# Edits to a minibinder against a Pseudomonas DUF600 domain-containing protein

Target sequence, possibly one domain of the protein: MQENLPPQEQVYTLIGQFLIDTVPDDFIEAWIKTEMIEDVWSISIFYKKPQGSYGYINKNIEELEEHFQTLRRIYKKDTNSPWTTATFHLSKDLKMSLDLGYEDISDFGLSSERRETWIKHNLGETPQIDWY

Starting 91-residue minibinder: MTLEELYEELIELIEDFLEAGDEGFDEKLEEINEKIEEVMEKRIEDNSSRAAVDLIDPSLSKEEIREKAETIASVLKAVLKDPPPTYIRVR

Here is the predicted structure of the unmutated complex.
């Protein structure tokens, strides 16, 4: 059964608004790291603090699952080639961007290595991350 | 019993289920789903951000059920290895 899908821009707005509502008001910039295949997905939030360290959020973000699944369905319908990774970035100026990837994420034993690579690329070589 | 110990028990049930083939299929699947319910309850009790696992739909084909079980075990093994918490959902 084919579902009606919202416009892509509406989904971006929902993701961006959720992120603004979720990170502390004084954040410098924020990222959503998403890995997604048919049956398994992983979502987490990183944000830069005024002090230069980074915050991490992985609780109470189930709304993002629905938004990214919807976005993935839109992309699959339009391009017939769904992404497996997505990085949503919200800059200090509140500009949104989405970077998509197509790598094979089905080897879950490599998830920590993928996260370390992602952190290096997006946050820098040795960021201080407040995980807890 | 800790959430991690429940994950380990669930992995063992899944491995036994997969090794048994069709022998006791329905009963072993029910045992797996009962353990998943224990995991769900413990996650809530602990307010944990560890892996969430959904019940396996018994109306799926046997092949589909085995694939979901294999996926759950694989994800949980990865989660047990990863020292920082990671939110992963398996459906």
């Amino acid at each position: 059964m084919q579902e009606n899908l919202p416009p892509q821009e509406q989904v971006y707005t929902l993701i961006g608004q959720f992120l603004i509502d979720t990170v502390p008001d004084d954040f410098i910039e924020a990222w959503i790291k998403t890995e997604m295949i048919e049956d398994v997905w992983s979502i987490s939030i990183f944000y830069k603090k005024p002090q230069g360290s980074y915050g991490y959020i992985n609780k109470n973000i189930e709304e993002l699952e629905e938004h990214f699944q919807t976005l993935r369905r839109i992309y699959k319908k339009d391009t017939n080639s769904p992404w497996t990774t997505a990085t949503f970035h919200l800059s200090k100026d509140l500009k949104m961007s989405l970077d998509l990837g197509y790598e094979d994420i089905s080897d879950f034993g490599l998830s920590s290595e993928r996260r370390e690579t992602w952190i290096k690329h997006n946050l820098g070589e040795t960021p201080q991350i407040d995980w807890y | 019993m800790t959430l991690e110990e429940l994950y380990e028990e669930l992995i063992e049930l899944i491995e036994d289920f997969l090794e048994a083939g069709d022998e006791g299929f329905d009963e072993k699947l029910e045992e797996i789903n009962e353990k998943i319910e224990e995991v769900m309850e413990k996650r809530i009790e602990d307010n944990s951000s560890r892996a969430a696992v959904d019940l396996i739909d018994p109306s799926l084909s046997k092949e589909e059920i085995r694939e979901k079980a294999e996926t759950i075990a694989s994800v949980l093994k990865a989660v047990l290895k990863d020292p920082p918490p990671t939110y992963i959902r398996v459906r």

The binder's C-terminal strand pairs with the target strand around Trp41, near target Glu65. The preceding binder loop meets target Tyr56, Arg115 and Trp131, while binder helix 3 lies against target Asp39, Val40 and Phe108.

All structures and changes in binding described here are predictions, not measurements. Each mutant is made from, and compared with, the best design so far, called the template.

## Valine 75 to alanine, isoleucine 88 to leucine

With these edits, predicted binding is much weaker. In the template, helical Val75 rests against target Val40 and Phe108, and strand residue Ile88 against target Ser42. The mutant cannot be placed reliably, so loosened packing is only an inference.

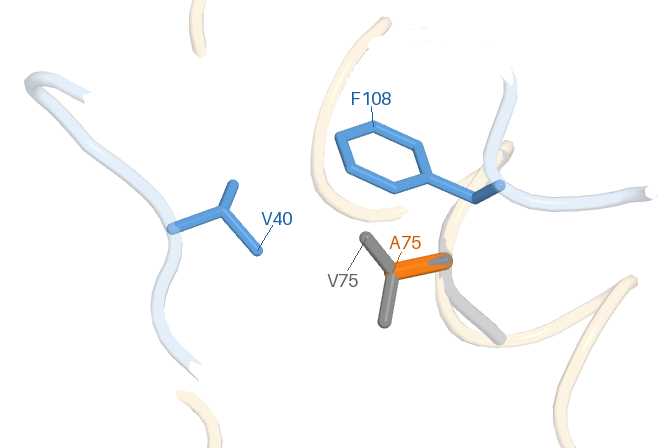
Valine 75 to alanine, overlaid on the template's pose near target Val40 and Phe108, with the old side chain gray, the new orange and target residues blue. These views use one predicted model apiece and draw its polar contacts as dashes; the text counts only contacts that most of the models share.

## Serine 49 to histidine, tyrosine 87 to arginine

Computed binding goes down for this pair. The template's loop residue Ser49 hydrogen-bonds to target Asn58, and its strand residue Tyr87 to target Glu65. Either bond may be disrupted, but the mutant's position is uncertain.

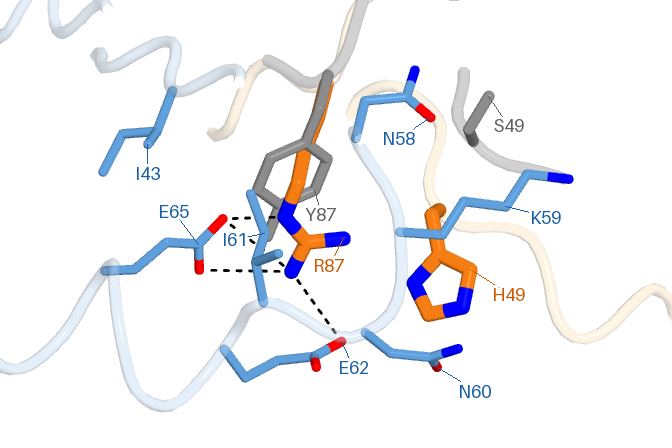
Serine 49 to histidine and tyrosine 87 to arginine, near target Asn58, Lys59 and Glu65.

## Aspartate 82 to glutamine

This loop edit leaves predicted binding about the same. Binder Asp82 forms a salt bridge with target Arg115 and a hydrogen bond with target Ser112, whereas neutral glutamine only grazes target Ser111 and Ser112. Those bonds apparently contribute little overall. The template stays.

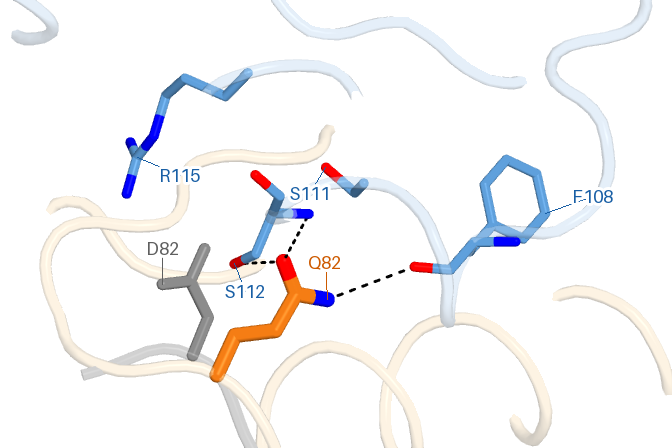
Aspartate 82 to glutamine, beside target Ser111, Ser112 and Arg115.

## Lysine 68 to isoleucine, valine 90 to serine

This mutant is expected to be a far weaker binder. Helix 3 loses the charge that pairs with target Asp39, and the strand loses a nonpolar partner for target Val40. Either loss could matter, and no dependable bound structure emerges.

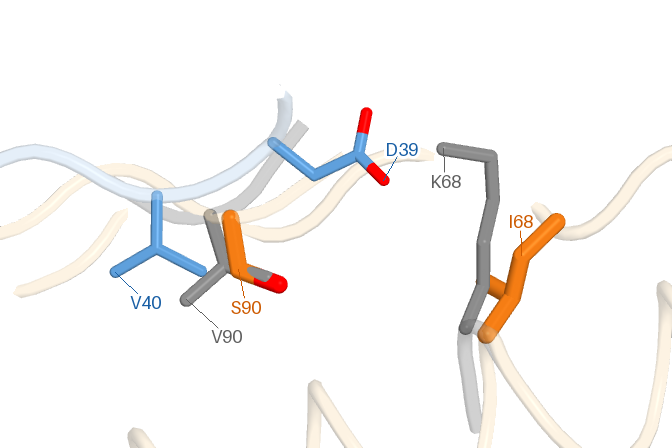
Lysine 68 to isoleucine and valine 90 to serine, with target Asp39 and Val40.

## Proline 84 to glutamine

Predicted binding is stronger with glutamine in this loop, and the mutant becomes the template. Binder Gln84 keeps proline's contact with target Trp131 and adds a backbone hydrogen bond to target Arg115. The binder strand gains contacts with target Val40, Ile43 and Glu65, though it loses some packing against target Trp41. Removing proline's rigid ring may let the segment settle better.

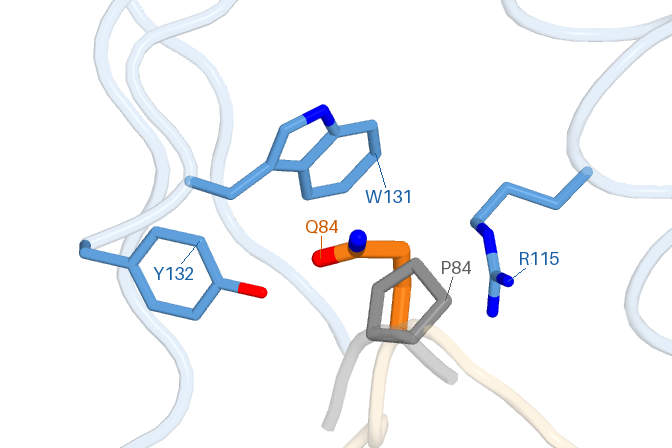
Proline 84 to glutamine, among target Arg115, Trp131 and Tyr132.

## Lysine 68 to glutamine, tyrosine 87 to methionine

Together these edits weaken predicted binding. Binder position 68 loses its salt bridge to target Asp39. Binder Met87 makes a backbone hydrogen bond to target Ser42, but lacks tyrosine's contacts with target Trp41, Ile43, Asn58 and Glu62. Both the missing charge and the missing ring are plausible causes.

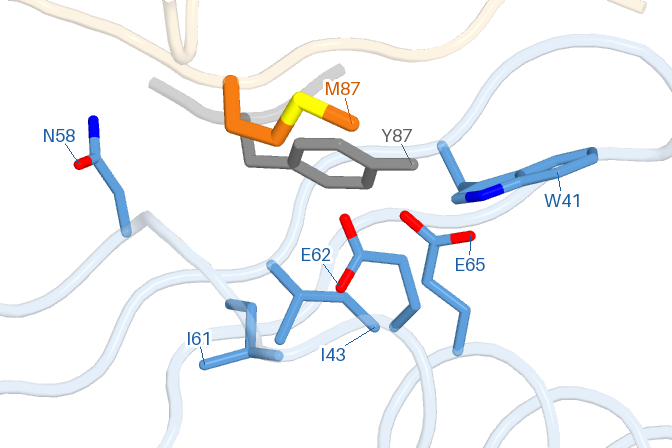
Tyrosine 87 to methionine, near target Trp41, Ile43 and Glu62.

## Threonine 86 to valine, arginine 91 to asparagine

Computed binding hardly moves, and neither edit is kept. Just before the strand, binder Val86 trades threonine's hydrogen bonds to target Tyr56 and Arg115 for packing against that arginine. The binder's terminal Asn91 keeps the backbone bond to target Asp39, loses a salt bridge to target Glu65 and touches target Trp41. New packing may offset the polar losses.

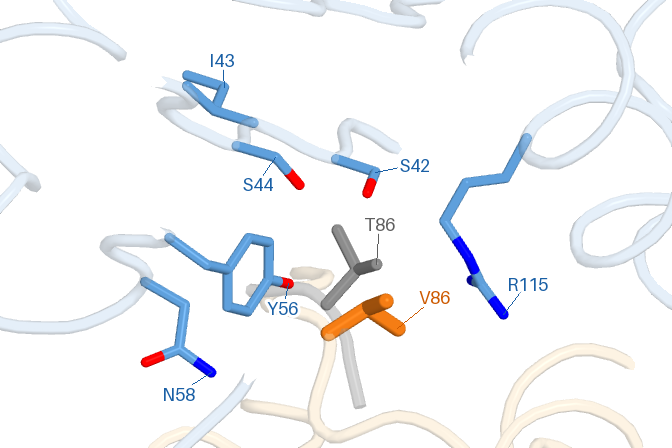
Threonine 86 to valine, with target Ser42, Tyr56 and Arg115.

## Aspartate 82 to glutamine, valine 90 to arginine

Here computed binding drops sharply, and the bound arrangement is uncertain. Glutamine removes the charge facing target Arg115, but was tolerated alone in the starting design. Suspicion therefore falls on binder Arg90, which may be too bulky where valine only brushes target Asp39 and Val40.

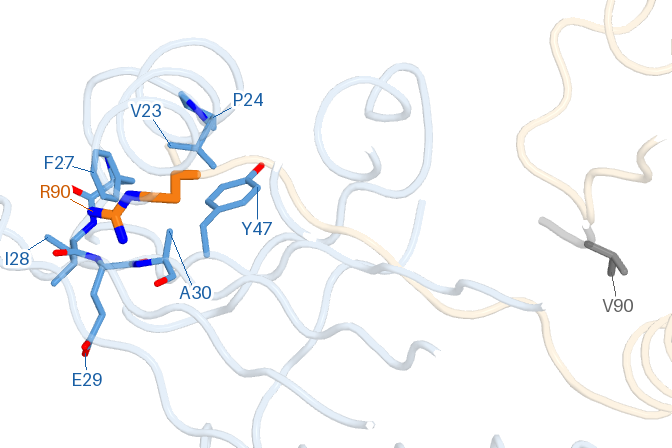
Valine 90 to arginine, overlaid on the template's pose, with target Val23, Phe27 and Tyr47 among the residues drawn.

## Asparagine 47 to serine, arginine 89 to methionine

A weaker binder is expected from these edits. The binder's loop residue 47 and strand residue 89 keep their backbone bonds to target Lys59 and Trp41, respectively, and methionine adds packing against that tryptophan. These contacts do not explain the decline, although hydrogen bonds to target Tyr56 and Arg115 disappear elsewhere.

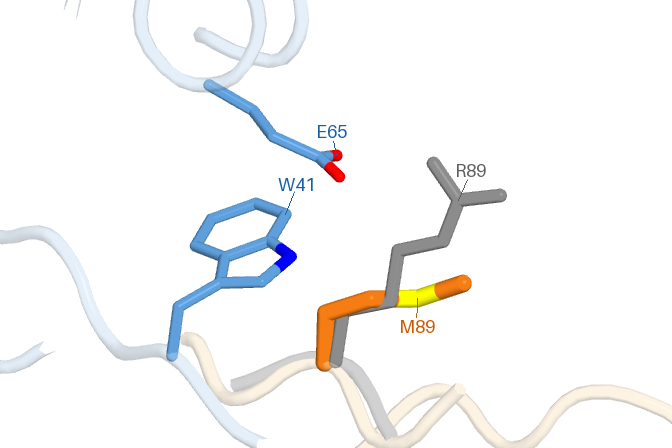
Arginine 89 to methionine, beside target Trp41 and Glu65.

## Isoleucine 72 to valine, glutamine 84 to isoleucine

Computed binding goes up, and both edits enter the template. Binder Ile84 gives up the backbone bond to target Arg115 but packs against it and target Tyr56 and Trp131, an aromatic-rich patch that plausibly suits a hydrophobic side chain. Binder position 72, in helix 3, has no lasting target contact before or after, though it could contribute indirectly.

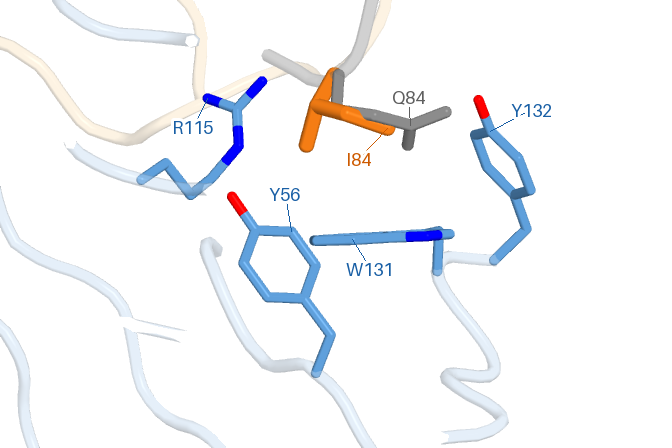
Glutamine 84 to isoleucine, among target Tyr56, Arg115 and Trp131.

## Aspartate 82 to phenylalanine, isoleucine 84 to valine

Predicted binding is far weaker after these loop edits. Binder Phe82 leans on target Ser111 instead of pairing with target Arg115, and the shorter Val84 reaches only target Trp131. An underfilled patch or an ill-fitting ring could be responsible.

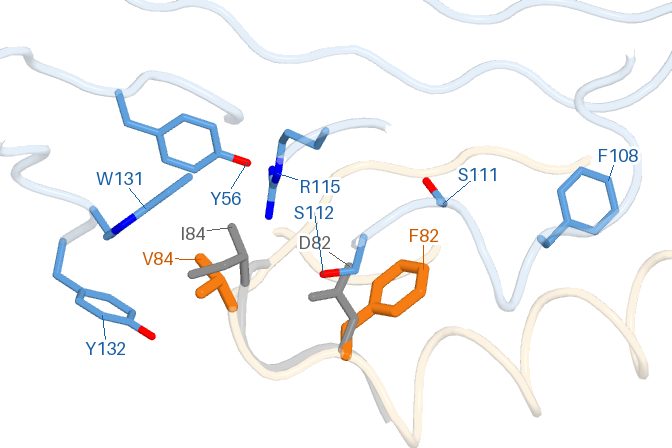
Aspartate 82 to phenylalanine and isoleucine 84 to valine, with target Tyr56, Ser111, Arg115 and Trp131.

## Tyrosine 87 to serine

Serine here lowers computed binding. The template's Tyr87 lies against target Ile43, Ile61, Glu62 and Glu65, hydrogen-bonding to the last. Serine preserves backbone pairing with target Ile43 and contacts target Ser42 and Asn58, which apparently cannot replace the large side chain.

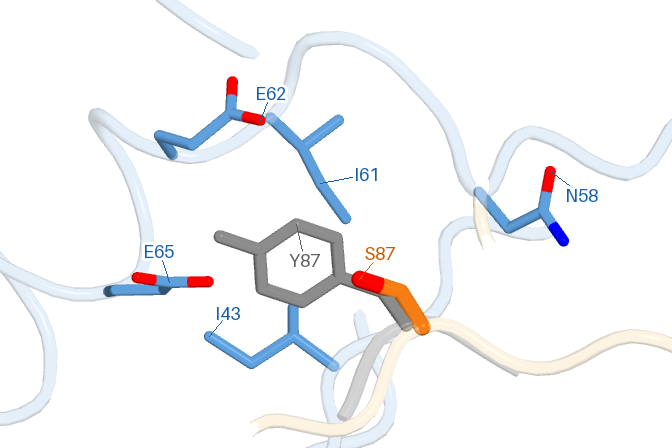
Tyrosine 87 to serine, near target Ile43, Ile61 and Glu65.

## Tyrosine 87 to phenylalanine, arginine 89 to leucine

The mutant is expected to bind about as well as the template, which is retained. Both binder positions lose polar bonds to target Glu65, but keep their backbone pairing and most packing. The ring thus seems more important than its hydroxyl, although binder Arg91 may compensate through a new salt bridge to that glutamate.

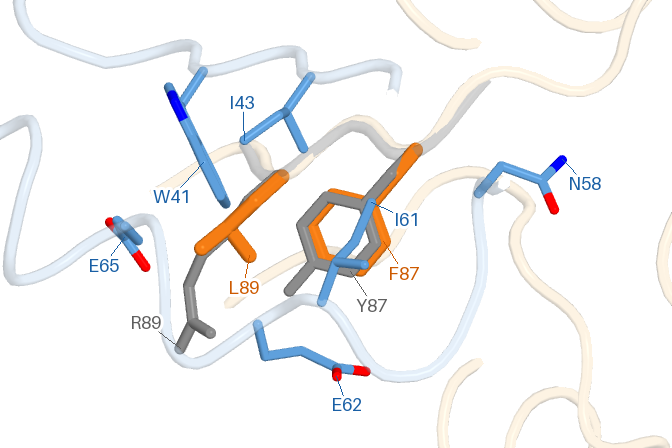
Tyrosine 87 to phenylalanine and arginine 89 to leucine, with target Trp41, Ile43 and Glu65.

## Alanine 51 to proline, aspartate 82 to glutamine

This combination gives stronger predicted binding and becomes the template. Binder Gln82 exchanges the salt bridge with target Arg115 for a hydrogen bond to target Ser111. Binder Ile84 gains a backbone bond to that arginine, while binder Thr86 bonds to the target's Ile43 backbone instead of its Tyr56. Binder Pro51, like alanine, makes no persistent target contact but may stiffen its loop. Glutamine alone was neutral in the starting design, so neither edit earns sole credit.

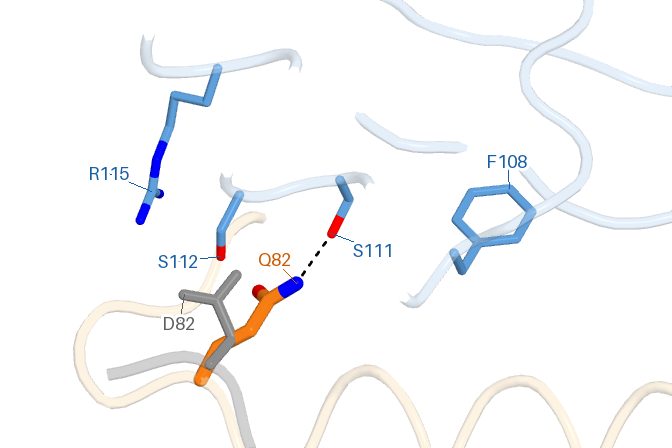
Aspartate 82 to glutamine, near target Phe108, Ser111 and Arg115.

## Valine 75 to methionine, tyrosine 87 to leucine

Computed binding falls steeply with this pair, and no reliable complex is obtained. Methionine may crowd the spot where valine meets target Val40, and leucine may cover target Ile43 and Ile61 less well than a flat ring.

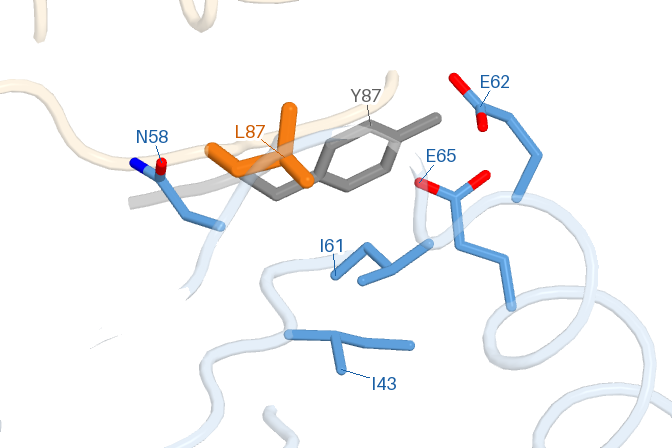
Tyrosine 87 to leucine, beside target Ile43, Ile61 and Glu62.

## Threonine 71 to isoleucine, isoleucine 84 to aspartate

These edits yield a much weaker predicted binder. In helix 3, binder Ile71 rests on target Asp39, which threonine scarcely reaches. Binder Asp84 abandons isoleucine's packing and only skims target Asn58 and Tyr132. A short, charged side chain probably suits the aromatic patch poorly, although its effect is not isolated.

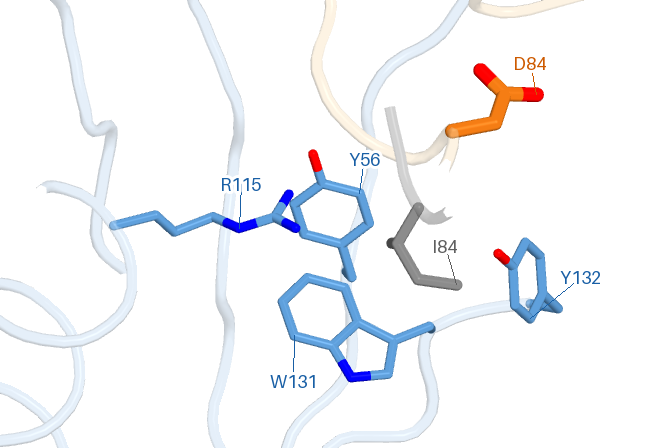
Isoleucine 84 to aspartate, among target Tyr56, Arg115, Trp131 and Tyr132.

## The final design and what the target favors

The best design carries alanine 51 to proline, isoleucine 72 to valine, aspartate 82 to glutamine and proline 84 to isoleucine. Its interface is confidently modelled, and its predicted binding is far stronger than the starting design's.

Final sequence: MTLEELYEELIELIEDFLEAGDEGFDEKLEEINEKIEEVMEKRIEDNSSRPAVDLIDPSLSKEEIREKAETVASVLKAVLKQPIPTYIRVR

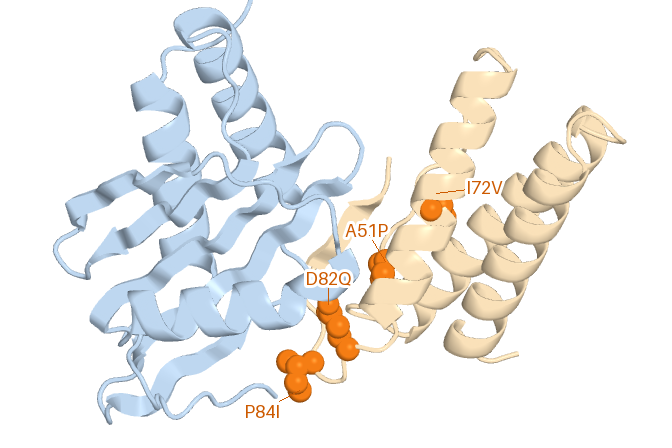
The final complex, with the target pale blue, the binder pale orange and side chains that differ from the start as orange spheres.

The predictions favor a binder whose backbone at positions 87, 89 and 91 pairs with target Ile43, Trp41 and Asp39. Two side chains appear to anchor it: isoleucine at 84, against target Tyr56, Arg115, Trp131 and Tyr132, and an aromatic ring at 87, over target Ile43 and Ile61. Binder position 82 needs no negative charge, and glutamine there does well alongside proline at 51.

On the evidence of paired edits only, the predictions also favor lysine at 68, facing target Asp39, and compact valines at 75 and 90, near target Val40. They argue against polar or charged replacements at 90, a smaller or acidic residue at 84, and loss of the ring at 87.